# Minibinder interface with formate dehydrogenase subunit gamma

The target is formate dehydrogenase subunit gamma from Alphaproteobacteria.

Target sequence: MLDETDPRVTAAAEICASHAYDPAELIEILHELQDREGYIAEETLPAIAQLLNISRAEVHGVVSFYHDFRREPAGKVVVKICRAESCQSMGASKLIARICERYNTDLGTTSRAGVTIEQVFCLGLCAQSPAAMLNGRFIGHATEEGLDTAIVEALS

Starting binder sequence: GFKRLIRKVKKAAGDLANLAKKFAKSAKKGDQDKMHKYMAKFVKKLNRKIERIRAKDRHSKKGKKRIADYFKAIDMMMELYIANQ

In silico complex, binder last:
Amino acid sequence: MLDETDPRVTAAAEICASHAYDPAELIEILHELQDREGYIAEETLPAIAQLLNISRAEVHGVVSFYHDFRREPAGKVVVKICRAESCQSMGASKLIARICERYNTDLGTTSRAGVTIEQVFCLGLCAQSPAAMLNGRFIGHATEEGLDTAIVEALS
Amino acid sequence: GFKRLIRKVKKAAGDLANLAKKFAKSAKKGDQDKMHKYMAKFVKKLNRKIERIRAKDRHSKKGKKRIADYFKAIDMMMELYIANQ
């Protein structure tokens, strides 16, 4: 069950141990794993389930439910587009659709060009909508063309 | 500006107060790379807190107030980030 020769599984096991193998800590364990490794490798899910003594379905359910969890490595460029309900408009949803189509990818996955497009609940500044963040840099009044330009620069 | 941000963060999300202080320090030094790093981490951690409240209690008055305080904290940091570009 546990592949102790896989360093990603070893990292997950260390984190589970640091939380005393407490199943109530699953979300924090997954956050810590992603912070450390950059993503939640599929190979770690059976190990986490075994170590915490919960079902694989429960672990998969949590990983799928929370938008922040990344199941594959992020690309060189990570673009996060704000989807806050209080600030969200038809513009942000259309922007997400167009940029994902341009890079031939989906939310939460990485294009062949190395671009990961994700959503985020809040970036603040509703007056700047649609807002995005590219590798930590804020972009207000985001357009498909503006994002593409910024992405191309960041990939250089 | 920065003092008000730090005071808000201490009140709303005290575990992130040190991160807000690091952001303020990097902004005063003009260290754009560290400003980006700390802002991104701050937004990430607050969004995680928001998501947990939404999953746990979508309609609670206390939950809605905490989410509003988190939105305000993010808004304040983003405003300072833009002002120091």

All structures and binding effects described here are computed, and none has been measured.

## Helix 3 of the binder

If R48E is made in the starting binder, which is the initial working design, binding is likely to be far poorer. Arg48 lies against the target's His31 and forms salt bridges with its Asp35 and Asp68. The variant has no reliable pose, but a glutamate would presumably be repelled by both aspartates.

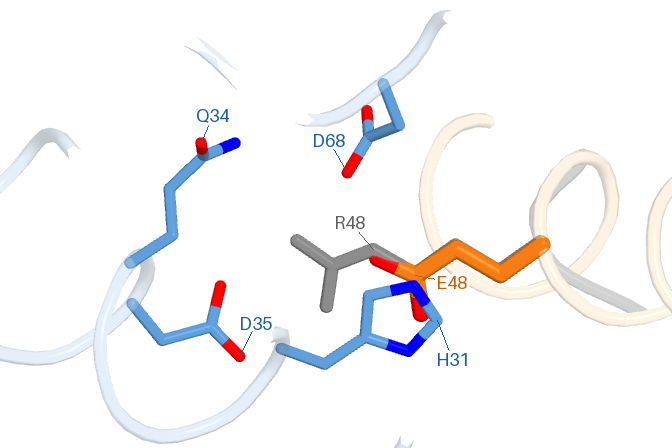
R48E laid onto the earlier pose near His31, Asp35 and Asp68, with the old side chain gray, the new one orange and target residues blue. Only one of the repeated predictions is pictured each time, with dashes for its possible hydrogen bonds; a bond that most other predictions lack is treated as absent in the text.

The R52K variant looks, in the prediction, like a worse binder than the working design. Arg52 rests on the target's Ile27 and Glu28 and pairs with the latter's charge. With lysine, the binder's placement becomes uncertain. The charge is retained, so arginine's reach or its broad guanidinium group may matter.

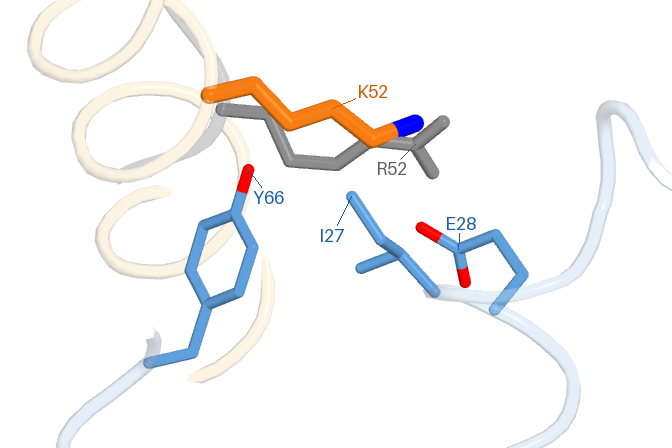
R52K beside the target's Ile27, Glu28 and Tyr66.

R48K yields a binder predicted to grip the target much less firmly than the working design, and no dependable pose emerges. Positive charge alone is evidently not enough. Arginine can spread hydrogen bonds between the target's Asp35 and Asp68 while lying against His31, which lysine's single amino group probably cannot match.

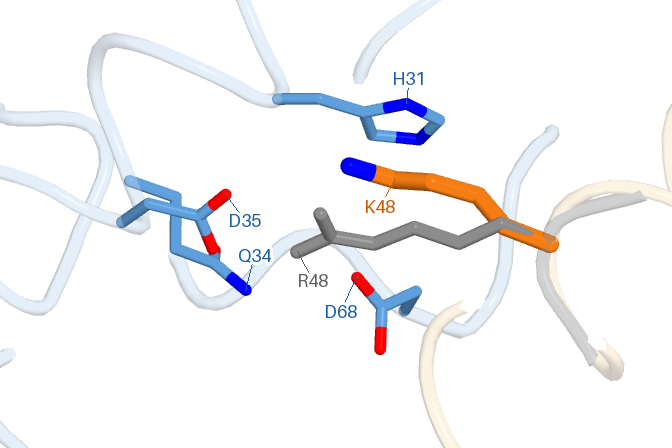
R48K laid onto the earlier pose near the target's His31, Asp35 and Asp68.

The expected consequence of M39F is weakened binding. The binder's Met39 nestles against the target's Met133, whereas the phenylalanine variant cannot be placed with confidence. A rigid ring may fit poorly where a flexible chain can adapt.

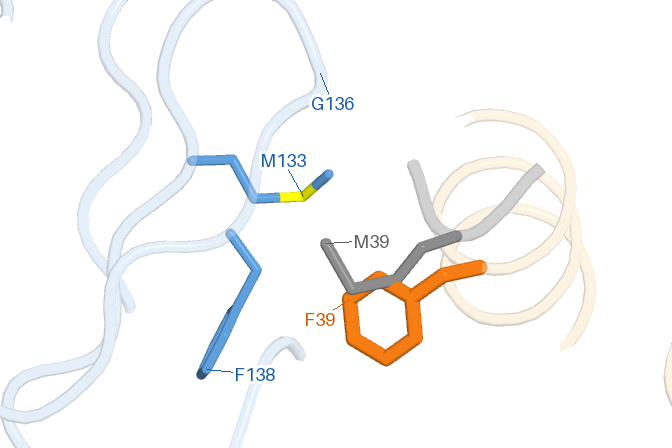
M39F with the target's Met133, Gly136 and Phe138.

If we introduce R48S, the prediction is much looser binding, again without a trustworthy pose. Serine is too short and lacks the charge to replace the salt bridges to the target's Asp35 and Asp68. Since acidic, basic and small polar replacements all fare badly, the site appears to need arginine specifically. The working design remains the starting sequence.

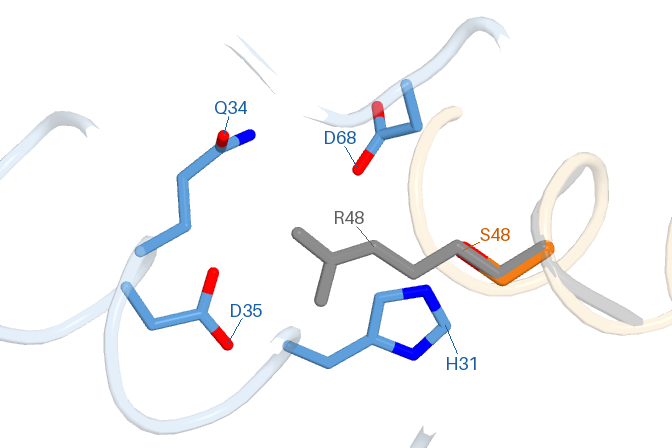
R48S laid onto the earlier pose near the target's His31, Asp35 and Asp68.

## The tip of helix 4 and the middle of helix 3

Variant I82Q has decreased predicted affinity relative to the working design. Ile82, near the end of binder helix 4, touches the target's Leu125 and Phe138. A polar amide probably suits these nonpolar neighbours less well, although the variant's pose is too uncertain to confirm this.

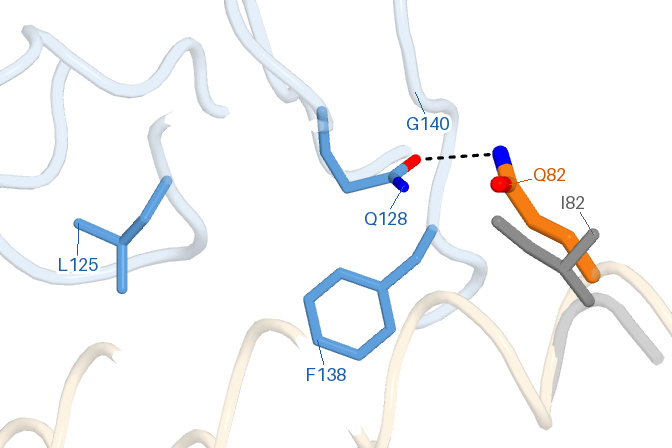
I82Q with the target's Leu125, Gln128 and Phe138.

If E51I is made, binding is likely to be far poorer. Glu51 on binder helix 3 leans on the target's Tyr66 and hydrogen bonds to the backbone of His67. Isoleucine's side chain cannot accept a hydrogen bond, which may be why the variant finds no convincing position.

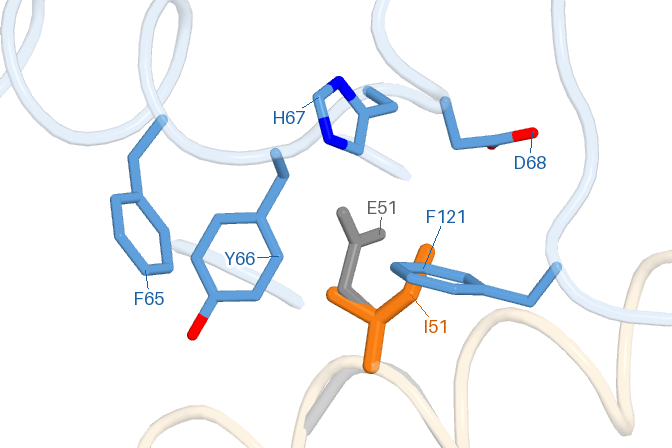
E51I laid onto the earlier pose near the target's Tyr66, His67 and Asp68.

The R54E variant looks like a better binder than the working design in the prediction. Arg54 on helix 3 forms a salt bridge with the target's Glu85 and contacts Phe121, and glutamate keeps only the Phe121 contact. Meanwhile, the binder's Glu51 gains packing against His67 and a hydrogen bond to the Asp68 backbone, and its Ile82 leaves Phe138. The local contacts do not explain the gain, though better seating of Glu51 might contribute. R54E enters the working design.

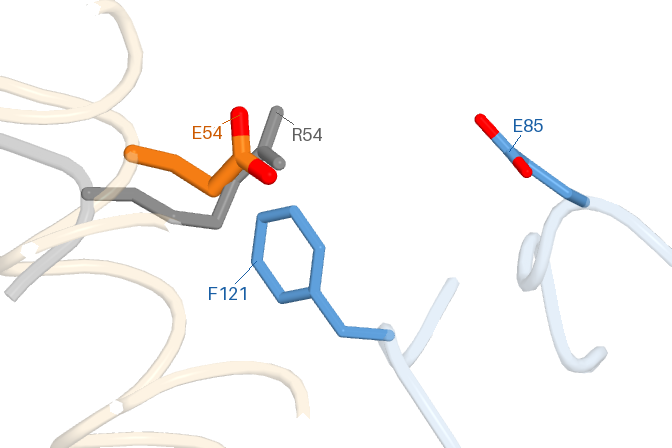
R54E with the target's Glu85 and Phe121.

E51R yields a binder expected to grip much less firmly than the working design, with no well-defined pose. Glu51 now touches the target's Tyr66, His67 and Phe121 and hydrogen bonds to the backbone at His67 and Asp68. Neither arginine nor isoleucine offers a side-chain acceptor, suggesting that this target loop needs one.

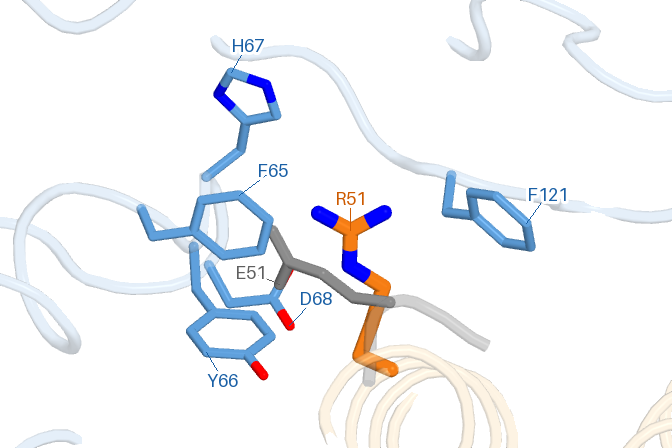
E51R with the target's Tyr66, His67, Asp68 and Phe121.

## The target's Phe121 to Cys126 loop and Phe138

The computed consequence of D75M is strengthened binding. Asp75 on binder helix 4 hydrogen bonds to the backbone of the target's Leu125. Methionine gives up that bond and instead lies against Gly124 and Cys126, while the binder's His36, Met39 and Val43 all gain contact with Phe138. Nonpolar packing seems to be worth more here than the polar bond. D75M joins R54E in the working design.

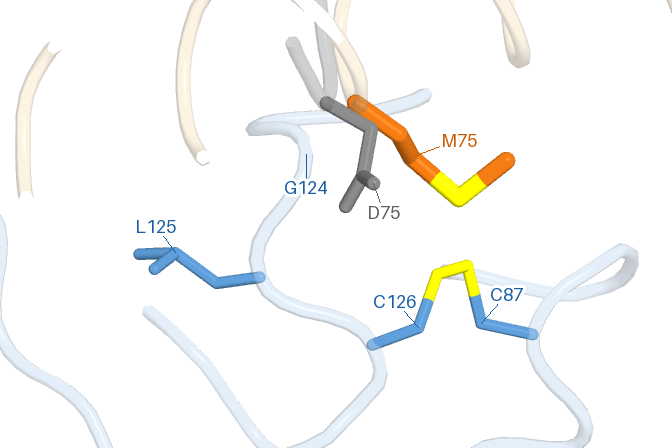
D75M with the target's Gly124, Leu125 and Cys126.

If we introduce E54R, restoring the original residue, the prediction is much looser binding than the working design's. The binder shifts, and position 54 trades its contact with the target's Phe121 for a salt bridge to Glu28, rather than to Glu85 as before. The binder's Glu51 loses its bond to the Asp68 backbone, and Met75 leaves Cys126. The new ion pair apparently does not make up for the displaced interface.

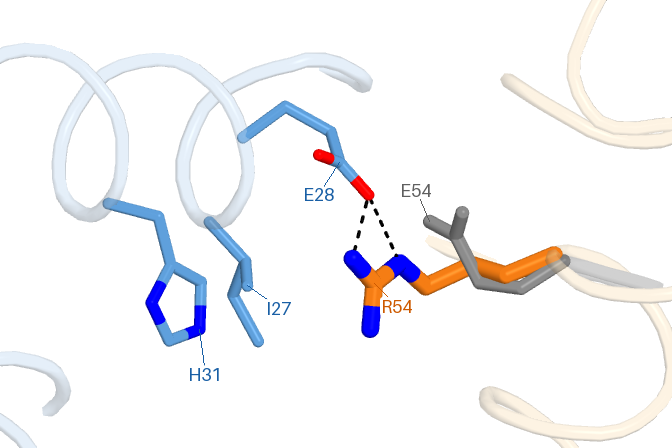
E54R with the old binder laid onto the new pose, near the target's Ile27, Glu28 and His31.

Variant Y81E shows a large decrease in predicted affinity relative to the working design. Tyr81 on binder helix 4 presses against the target's Phe138, which glutamate only grazes. The binder's His36 also loses its Phe138 contact and its hydrogen bond to the Gly136 backbone. The aromatic ring probably helps hold this whole patch together.

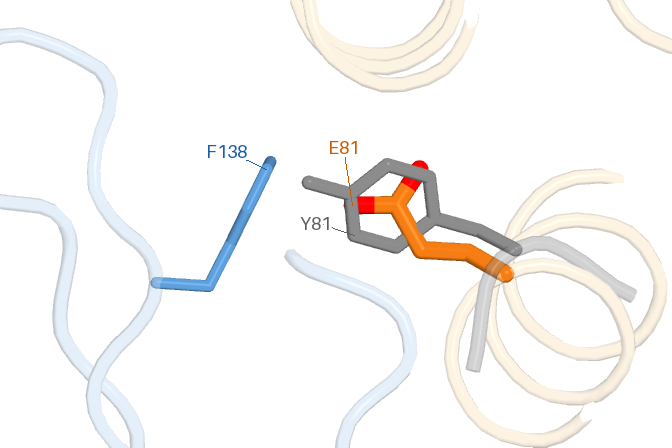
Y81E beside the target's Phe138.

If I74E is made, binding is likely to be far poorer. Ile74 on binder helix 4 covers the target's Cys122 and Leu123. Glutamate touches both and reaches Gly124 too, so the problem is probably chemical: a carboxylate is costly to bury against a nonpolar surface with no compensating charge.

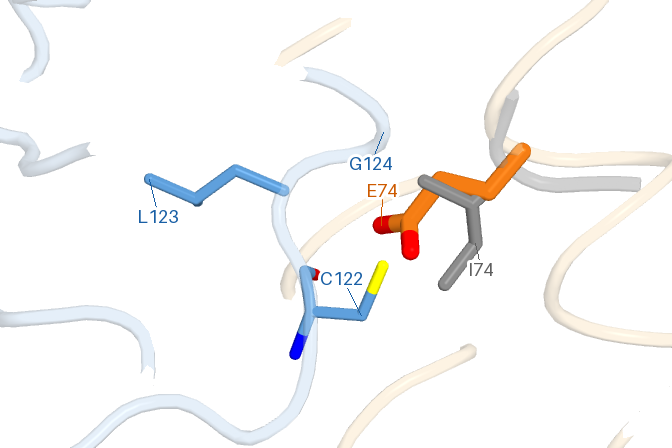
I74E with the target's Cys122, Leu123 and Gly124.

## The target's surface around Met133, Glu85 and Cys122

The A40V variant is modelled as a better binder than the working design. Ala40 on helix 3 hardly reaches the target's Phe138, whereas valine meets Met133, Gly136 and Phe138. The added methyl groups appear to fill spare room, outweighing the loss of contact between the binder's Met75 and the target's Cys126. A40V is carried into the working design.

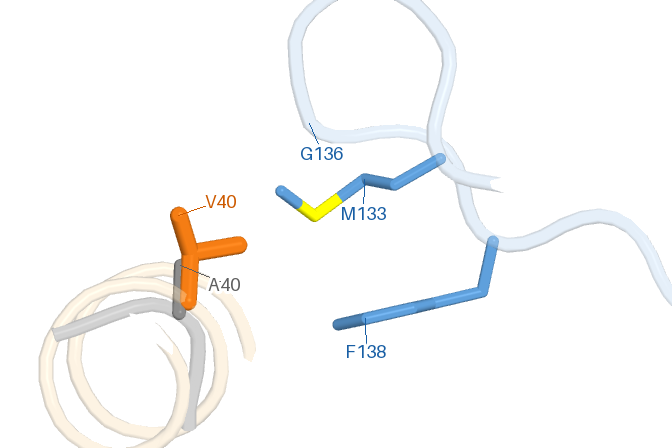
A40V with the target's Met133, Gly136 and Phe138.

E54D yields a binder predicted to grip about as firmly as the working design. Glu54 touches the target's Phe121 but sits close to the like charge of Glu85. The shorter aspartate keeps the Phe121 contact without that close approach, while the binder's His36 loses touch with Phe138. Either acid seems acceptable, and the working design keeps glutamate.

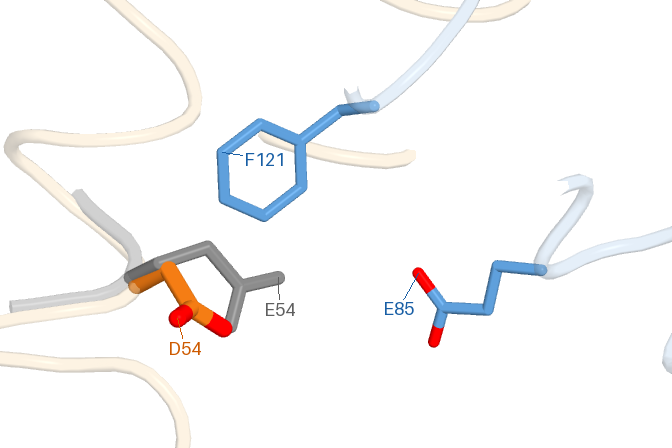
E54D with the target's Glu85 and Phe121.

The predicted consequence of F71Q is greatly weakened binding. Phe71 on binder helix 4 spans the target's Ser86 and Cys122, and glutamine retains only Cys122. Farther away, the binder's Val40 loses Gly136 and Phe138, and His36 exchanges Phe138 for Gly136. The ring may therefore help seat the binder as well as cover its own neighbours. The mutation is not kept.

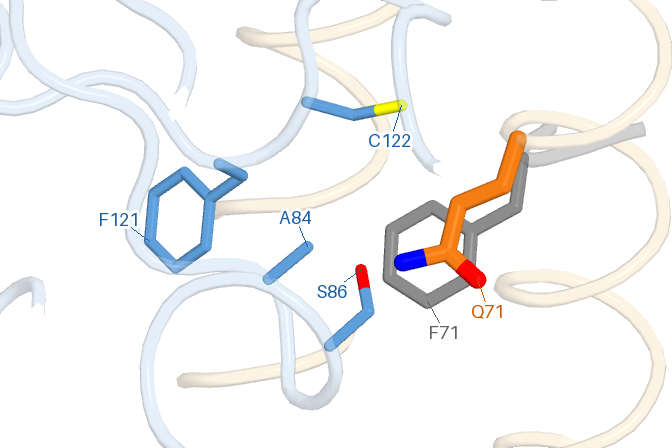
F71Q with the target's Ser86, Phe121 and Cys122.

## The interface as a whole

The best design combines R54E, D75M and A40V. It is predicted to bind far better than the starting binder, with a confidently modelled interface.

Final binder sequence: GFKRLIRKVKKAAGDLANLAKKFAKSAKKGDQDKMHKYMVKFVKKLNRKIERIEAKDRHSKKGKKRIADYFKAIMMMMELYIANQ

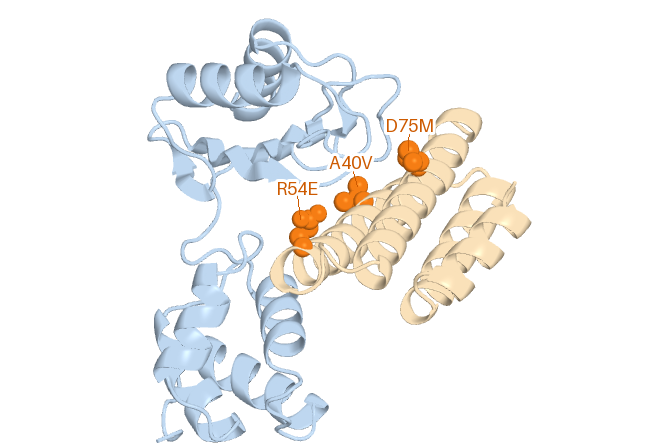
The final complex, with the target pale blue, the binder pale orange and side chains that differ from the start as orange spheres.

On the polar side, the predictions favor arginine at binder position 48 for the target's Asp35 and Asp68, and at 52 for Glu28. Lysine substitutes for neither. Glu51 supplies an acceptor for the backbone at His67, and position 54 does better with an acid than with arginine, despite the nearby Glu85. The binder's Lys44 also pairs with Asp35, and Asn47 bonds to the backbone of Phe121 and Cys122, though neither binder residue is varied here.

On the nonpolar side, the predictions favor Phe71, Ile74 and Met75 against the target's Cys122 to Gly124 stretch, and Met39, Val40 and Tyr81 around Phe138. Isoleucine is preferred to glutamine at 82, although that comparison comes from the starting design and Ile82 lies outside the final interface.

The changes to avoid, by these predictions, are polar or charged replacements for the nonpolar residues of helix 4, phenylalanine at 39, and loss of the carboxylate at 51. An extra contact or an apparent salt bridge is worth little if its chemistry or geometry unsettles the rest of the interface.